The binder covers a surface of the target, an IrrE N-terminal-like domain-containing protein from Alphaproteobacteria, that is part loop and part helix. Both parts present phenylalanine rings among charged side chains, many of them aspartates. The starting design is an 88-residue minibinder that lays two helices across this surface. All structures and outcomes described here are model predictions, and none has been measured in an experiment.

Target sequence: MRKAEVMQFAEHVAQELNYTPGSDLFPLVQRLGGEIEYLGFDALEHTQDGSIDIRNHNDFTIYLSQFTGKSRDRFTIAHELGHLFLHYWLQEHNGQHMQAARVGTGRVEWEANWFAAGLLMPHDAVTEHFRKHSDISLLADDFGVSFDAARIRIETLKNQDDIL

Starting binder sequence: RELTKEEFEAIIEGRAKDLGDIKYMYKLIKESPDGGSPRLVRRFREDKEELLAIFAKLIGFFEAHREKFGDLLEKVERLRRELESLVV

Computed backbone of the complex, before any changes:
């Protein structure tokens, strides 16, 4: 899928799941049948930030690092949900076990990142917020993303849309 | 199971990227004639404090295992000192 298609799909998923940008992702993961587990010094699956172990469409575990901050953790959850929807659900794995320990490179990881951006910073919500407040720091706080992620999103939207 | 040195190196590299983000906020604050907005300054301080706590956790572990991870200890201590030097 192209970047715009992935991001539009993520926005569609958010609407279907009634997810409000900036909201806690843990209840969303739980509603999907997943669990979140924090790993420390003894169990990271060879990744710097996290991974997902998908046993079935409604049975998965997202692993988070104890060595990452809050905004990174939210991005990681959204990224792993990208694997769940784009690389498991849409690929019709039919109950096959899948592990996405960020060992996929190139396109697969780009798509998961694009999904995460679309889920966390949907076009209309970001545009409305920035039009009202014109404040990147407030956007980052309200959407639960890093300052740099919010800045990049706004710069990208300004290049695409005259309404900012 | 126990994390390998390579896995810890990947963790440290991720934290170095997080430090880069904090440095960008620091640059914006220092380049601002009014010292940056109060919200930007608060965000910078919170992110700095969060990352310092992560460094302290890693340093404590590496100090306890200095024979195995002494080189990683030096690397994280250097990153922590760099972060501490960013004063607003």
């Amino acid at each position: 899928m192209r970047k715009a298609e992935v991001m539009q799909f993520a926005e569609h998923v958010a609407q279907e799941l009634n997810y409000t940008p900036g909201s806690d992702l843990f209840p969303l993961v739980q509603r999907l049948g997943g669990e979140i587990e924090y790993l420390g010094f003894d169990a990271l699956e060879h990744t710097q930030d996290g991974s997902i172990d998908i046993r079935n469409h409604n049975d998965f575990t997202i692993y988070l690092s104890q060595f990452t901050g809050k905004s990174r953790d939210r991005f990681t959850i959204a990224h792993e949900l990208g694997h769940l929807f784009l690389h498991y659900w849409l690929q019709e794995h039919n109950g096959q076990h899948m592990q996405a320990a960020r060992v996929g490179t190139g396109r697969v990881e780009w798509e998961a990142n694009w999904f995460a951006a679309g889920l966390l910073m949907p076009h209309d919500a970001v545009t409305e917020h920035f039009r009202k407040h014109s404040d990147i720091s407030l956007l980052a706080d309200d959407f639960g993303v890093s300052f740099d992620a919010a800045r990049i999103r706004i710069e990208t939207l300004k290049n695409q849309d005259d309404i900012l | 199971r126990e994390l390998t040195k390579e896995e810890f190196e990947a963790i440290i590299e991720g934290r170095a990227k997080d430090l880069g983000d904090i440095k960008y906020m620091y640059k914006l604050i220092k380049e601002s004639p009014d010292g940056g907005s109060p919200r930007l300054v608060r965000r910078f301080r919170e992110d700095k404090e969060e990352l310092l706590a992560i460094f302290a956790k890693l340093i404590g572990f590496f100090e306890a295992h200095r024979e195995k991870f002494g080189d990683l200890l030096e690397k994280v201590e250097r990153l922590r000192r760099e972060l501490e030097s960013l004063v607003v």

At one end of the interface, binder Leu3, Phe8 and Phe61 gather around target Phe41, and binder Ile11, Arg15, Ile54 and Leu58 around target Phe67. At the other, binder Tyr24, Met25, Leu28 and Leu40 meet target Phe147. Each variant is made from and compared with the reference, the best design so far, which is initially the starting design.

## Variant 1

Asp21Thr, Lys30Glu and Phe61Tyr together are expected to enhance affinity. In the binder's first helix, Asp21 lies against target Asp148, putting two negative charges side by side. Threonine keeps the contact without the charge, a plausible source of the gain, although the mutations are not tested separately. Binder position 30 has no lasting target contact, and Tyr61 rests on target Phe41 as the phenylalanine does. All three mutations enter the reference.

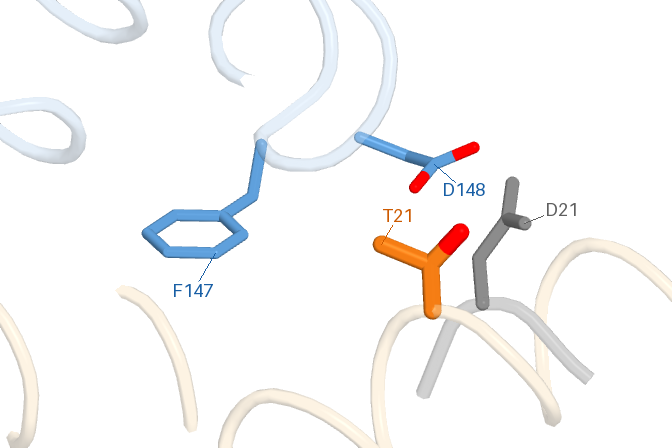
Asp21Thr is shown with the old side chain in gray, the new one in orange, and target Phe147 and Asp148 in blue. Here and below, any dashes link polar atoms that lie close in one sampled model; the text follows the consensus of the predictions, so the two can differ.

## Variant 2

Ile22Val with Tyr24Glu is expected to reduce affinity sharply. Binder Tyr24 lies against target Phe147 and Arg151, whereas glutamate holds on to neither, despite the arginine's opposite charge. Binder position 22 stays off the interface, so the lost aromatic packing is the likelier cause. The reference is unchanged.

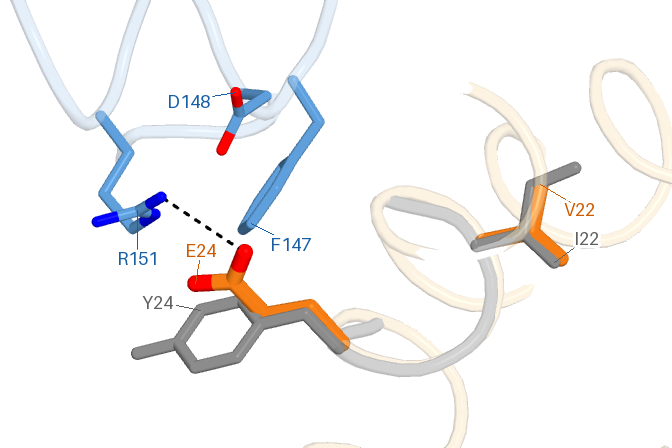
Tyr24Glu and Ile22Val appear with target Phe147, Asp148 and Arg151.

## Variant 3

Combining Glu7Tyr and Thr21Arg is expected to reduce affinity greatly. Binder Tyr7 gains a contact with target His46, and Arg21 still touches target Asp148 but forms no salt bridge with it. A backbone hydrogen bond between binder Arg1 and target Ala43 disappears. These modest shifts do not readily explain so large a loss, and neither mutation is kept.

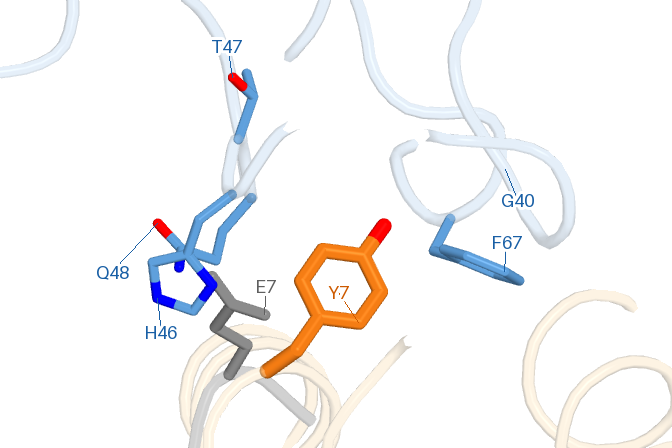
Glu7Tyr is drawn with target His46, Gln48 and Phe67.

## Variant 4

Lys57Tyr, Leu58Met and Tyr61Val, all in the second helix, are expected to reduce affinity substantially. In the reference, binder Lys57 hydrogen-bonds to the backbone of target Gln66, while Leu58 and Tyr61 cover target Phe67 and Phe41 respectively. The variant cannot be placed reliably on the target, so its contacts are unknown. Disturbing these neighboring interactions at once may loosen the hold on the target's loops. The reference stands.

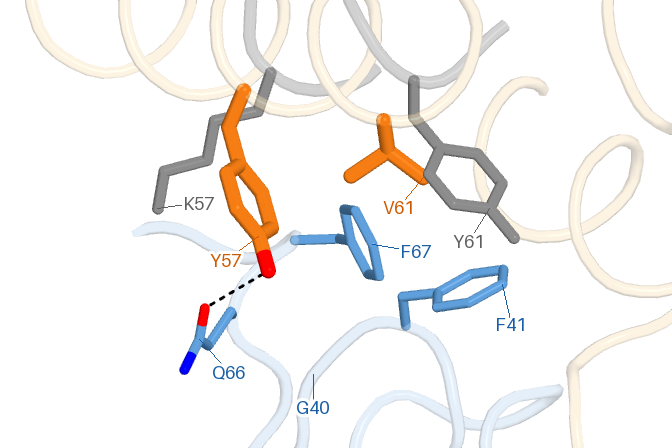
Lys57Tyr and Tyr61Val are shown with target Phe41, Gln66 and Phe67.

## Variant 5

Leu3Glu paired with Lys57Tyr is expected to reduce affinity by a wide margin. Leu3, in the binder's opening loop, sits against target Phe41 and Ala43, a nonpolar spot that probably suits a carboxylate poorly. The lysine that bonds to target Gln66 is also replaced again. No dependable bound arrangement emerges, and either mutation could be responsible, so both are dropped.

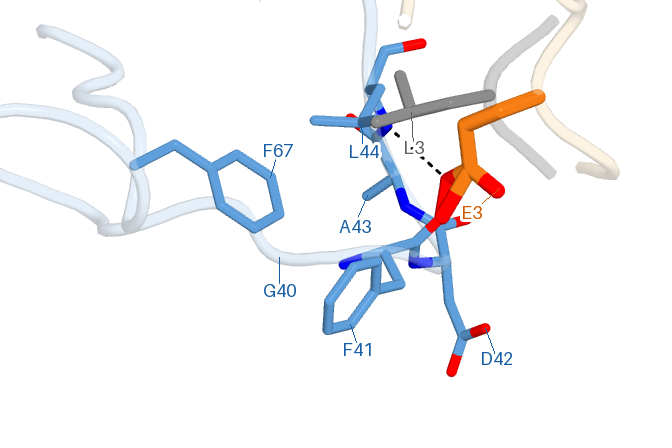
Leu3Glu appears with target residues including Phe41, Asp42, Ala43 and Leu44.

## Variant 6

Together, Glu7Met, Thr21Glu and Lys57Gly are expected to reduce affinity strongly. Binder Met7 reaches target His46, and Glu21 hydrogen-bonds to the backbone of target Phe147 and Asp148, but Gly57 loses the bond to target Gln66. Elsewhere, binder Arg39 gains a salt bridge to target Asp142, Arg15 loses one to target Asp49, and the opening loop lets go of target Ala43. Glycine's tendency to weaken helices and the return of an acid beside target Asp148 may outweigh the new contacts. Nothing is carried forward.

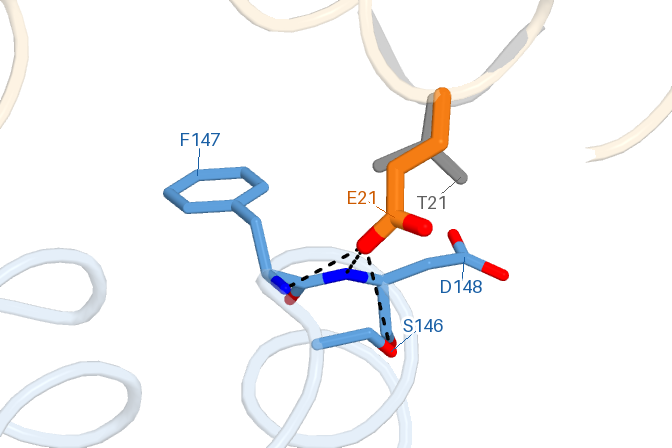
Thr21Glu is pictured with target Ser146, Phe147 and Asp148.

## Variant 7

On its own, Arg43Gln is expected to reduce affinity sharply. From the binder's second helix, Arg43 forms a salt bridge with target Asp141 and hydrogen bonds to target Ser71 and the backbone of target Val145. The shorter, neutral glutamine bonds instead to target Asp141 and the backbone of target Ser137. Arginine's charge and its reach across separate target segments both appear to matter, and it stays in the reference.

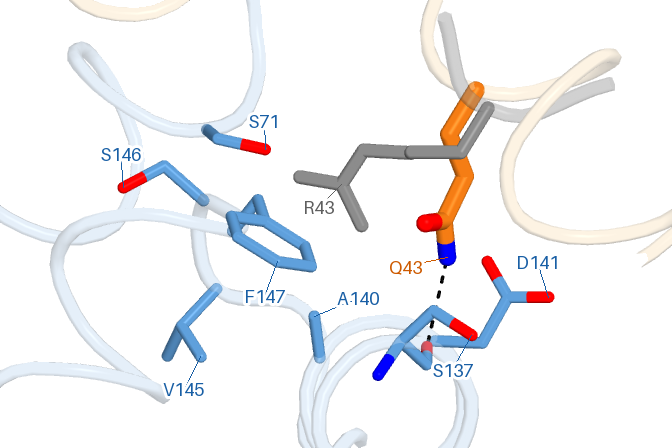
Arg43Gln is shown among target Ser71, Ser137, Asp141 and Val145.

## Variant 8

The set Arg1His, Phe8Met and Glu50Tyr is expected to reduce affinity greatly. In the reference, binder Arg1 shares a backbone hydrogen bond with target Ala43, Phe8 contacts target Phe41, and Glu50 lies over target Gly69 while bonding to the backbone of target Lys70. A bulky tyrosine may fit poorly so close to the target's main chain, but the modelled complex is too uncertain to show this or to single out a mutation. The set is discarded.

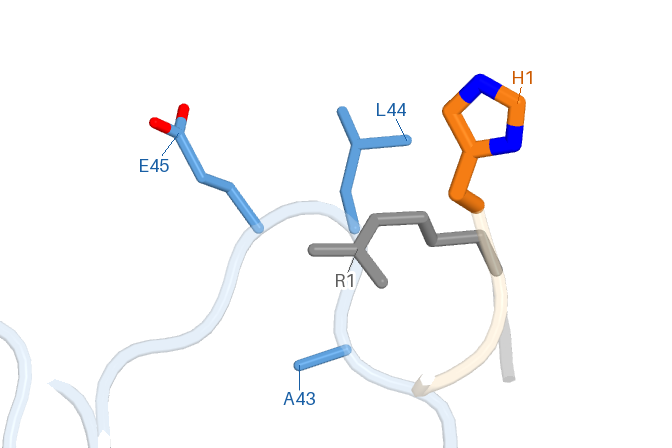
Arg1His is drawn with target Ala43, Leu44 and Glu45.

## Variant 9

The single mutation Arg43His is expected to reduce affinity steeply. Like glutamine, histidine bonds to target Asp141 and the backbone of target Ser137, giving up the salt bridge and the links to target Ser71 and Val145. This suggests that a shorter hydrogen-bonding group cannot stand in for arginine, which is retained.

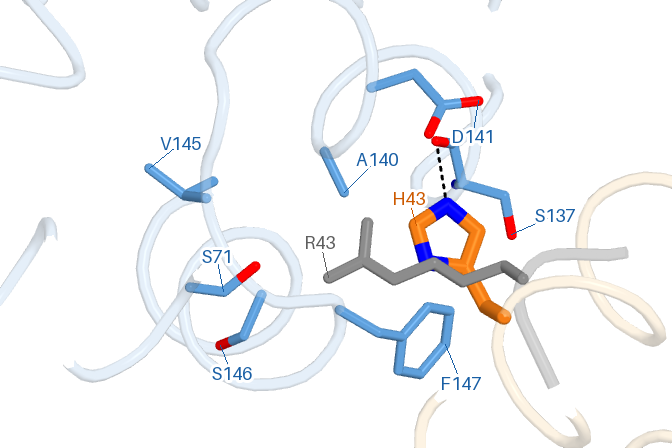
Arg43His appears among target Ser71, Ser137, Asp141 and Val145.

## Variant 10

Thr21Ala, Tyr26Gln and Arg42Gln are jointly expected to reduce affinity. Binder Ala21 only grazes target Asp148, against which threonine fits closely. Binder positions 26 and 42 have no persistent target contact before or after. Thinner packing at position 21 may explain the loss, though effects within the binder cannot be excluded. The reference holds.

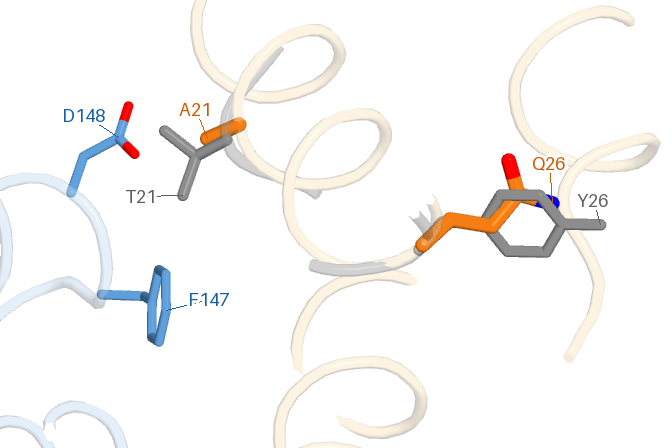
Thr21Ala and Tyr26Gln are shown with target Phe147 and Asp148.

## Variant 11

Arg39Tyr alone is expected to enhance affinity. In the reference, binder Arg39 contacts just target Leu138, whereas tyrosine spreads across target Asp135, Ser137 and Leu138. Binder Ser37 also gains a hydrogen bond to target Asp135, and Thr21 now meets target Phe147. The broad ring seems to seat this end of the second helix better, even though binder Glu46 comes near the like-charged target Asp141. This variant becomes the reference.

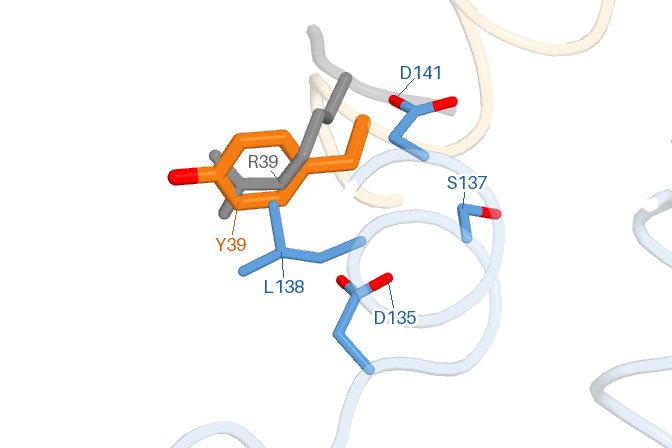
Arg39Tyr is pictured with target Asp135, Ser137, Leu138 and Asp141.

## Variant 12

Adding Ala16Leu and Gly20Ala is expected to enhance affinity. Neither position in the binder's first helix engages the target steadily, and the only new contact is between binder Arg43 and target Ser146, so the interface offers little explanation. Alanine favors a helix more than glycine does, and the pair may act by steadying the binder's fold. Both join the reference.

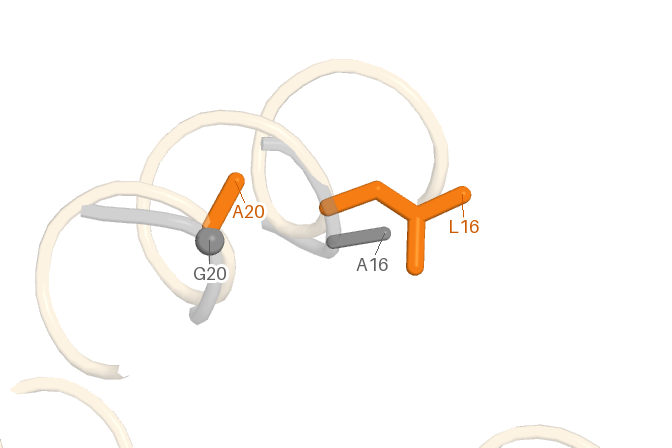
Ala16Leu and Gly20Ala are shown with no target residue near enough to draw.

## Variant 13

Arg1Tyr, Tyr39Asn and Lys57Trp in combination are expected to reduce affinity substantially. Binder Arg1 only brushes the target loop from Phe41 to Leu44 in the reference. The other mutations remove the ring covering target Asp135, Ser137 and Leu138 and the amine bonded to target Gln66, so they seem likelier causes, but no trustworthy placement is available to check. None is adopted.

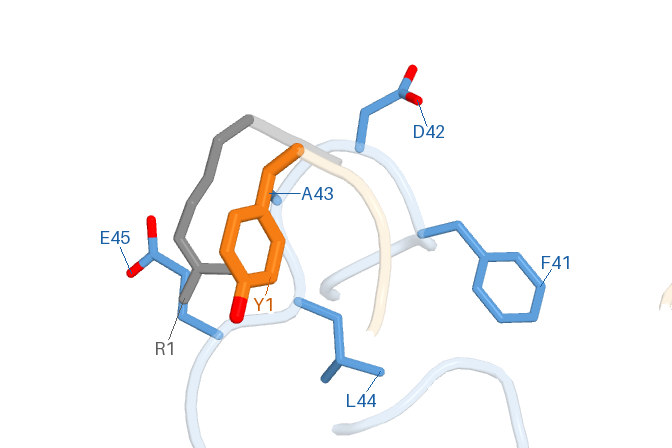
Arg1Tyr appears with target residues Phe41 through Glu45.

## Variant 14

Phe8Leu with Arg43Tyr is expected to reduce affinity strongly. Binder Leu8 still contacts target Phe41, and Tyr43 keeps the hydrogen bonds to target Ser71 and Val145, but it lies against target Ala140 and Asp141 without a salt bridge. Binder Thr21 parts from target Phe147 and Asp148, while binder Leu40 and Leu58 gain contacts with target Ser137 and Phe41 respectively. The missing charge would fit the other results at position 43, although Phe8Leu may contribute. The reference remains as it is.

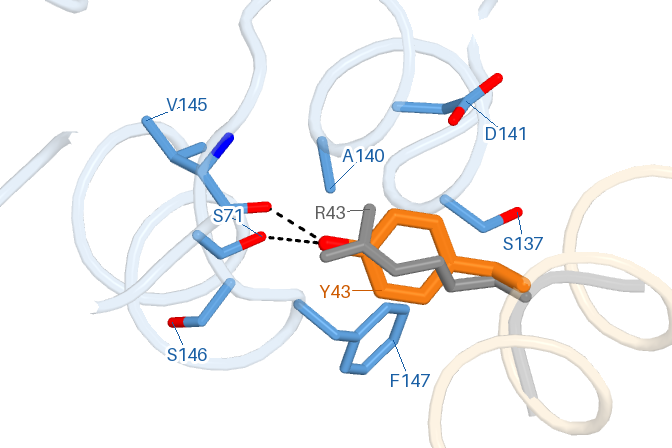
Arg43Tyr is drawn among target Ser71, Ala140, Asp141 and Val145.

## Variant 15

Introducing Glu13Gly, Lys17Gln and Lys57Thr is expected to reduce affinity. Binder positions 13 and 17 lose their faint contact with target Gln48. Thr57 makes no bond to target Gln66 and merely skims target Phe41 and Phe67. Both the lost bond and a glycine within the first helix are plausible costs, and the mutations are left out.

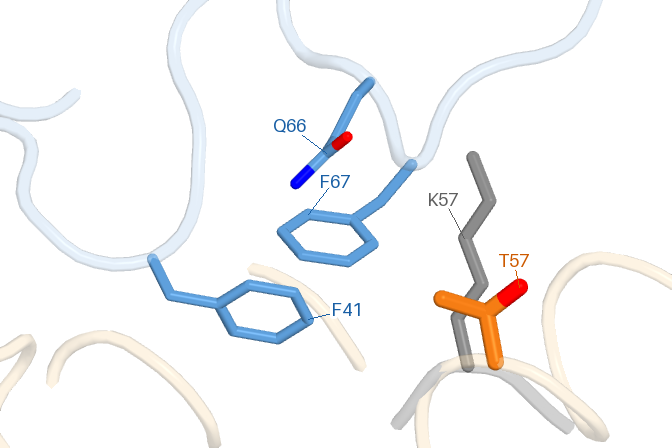
Lys57Thr is shown with target Phe41, Gln66 and Phe67.

## The resulting design

The best design is variant 12, which carries Ala16Leu, Gly20Ala, Asp21Thr, Lys30Glu, Arg39Tyr and Phe61Tyr. Together these are expected to enhance affinity greatly over the start, and the interface is predicted with confidence.

Final binder sequence: RELTKEEFEAIIEGRLKDLATIKYMYKLIEESPDGGSPYLVRRFREDKEELLAIFAKLIGYFEAHREKFGDLLEKVERLRRELESLVV

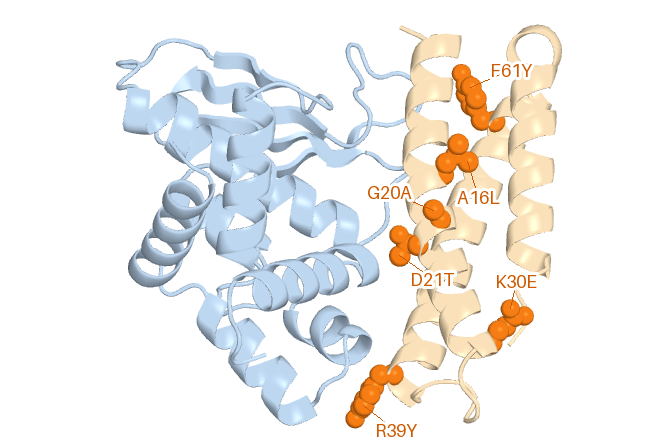
The whole final complex has the target in pale blue, the binder in pale orange, and side chains that differ from the start as orange spheres.

## What this target wants

The predictions favor nonpolar cover for the target's phenylalanines: binder Leu3, Phe8 and Tyr61 on Phe41; binder Ile11, Ile54 and Leu58 on Phe67; and binder Tyr24, Met25, Leu28 and Leu40 on Phe147. Around these, binder Arg15 and Asp18 pair with target Asp49 and Arg72, and binder Glu50 bonds to the target backbone.

The clearest preferences, isolated by single mutations, are arginine at binder position 43, linking target Ser71, Asp141 and Val145, and tyrosine at position 39. Combined mutations point less firmly to a small, neutral threonine at binder position 21, lysine at 57 to reach the backbone of target Gln66, and helix-favoring residues at 16 and 20. The predictions argue against putting acids at binder positions 3 or 24, either charge at 21, or new glycines in the helices, and against giving up Arg43 or Lys57.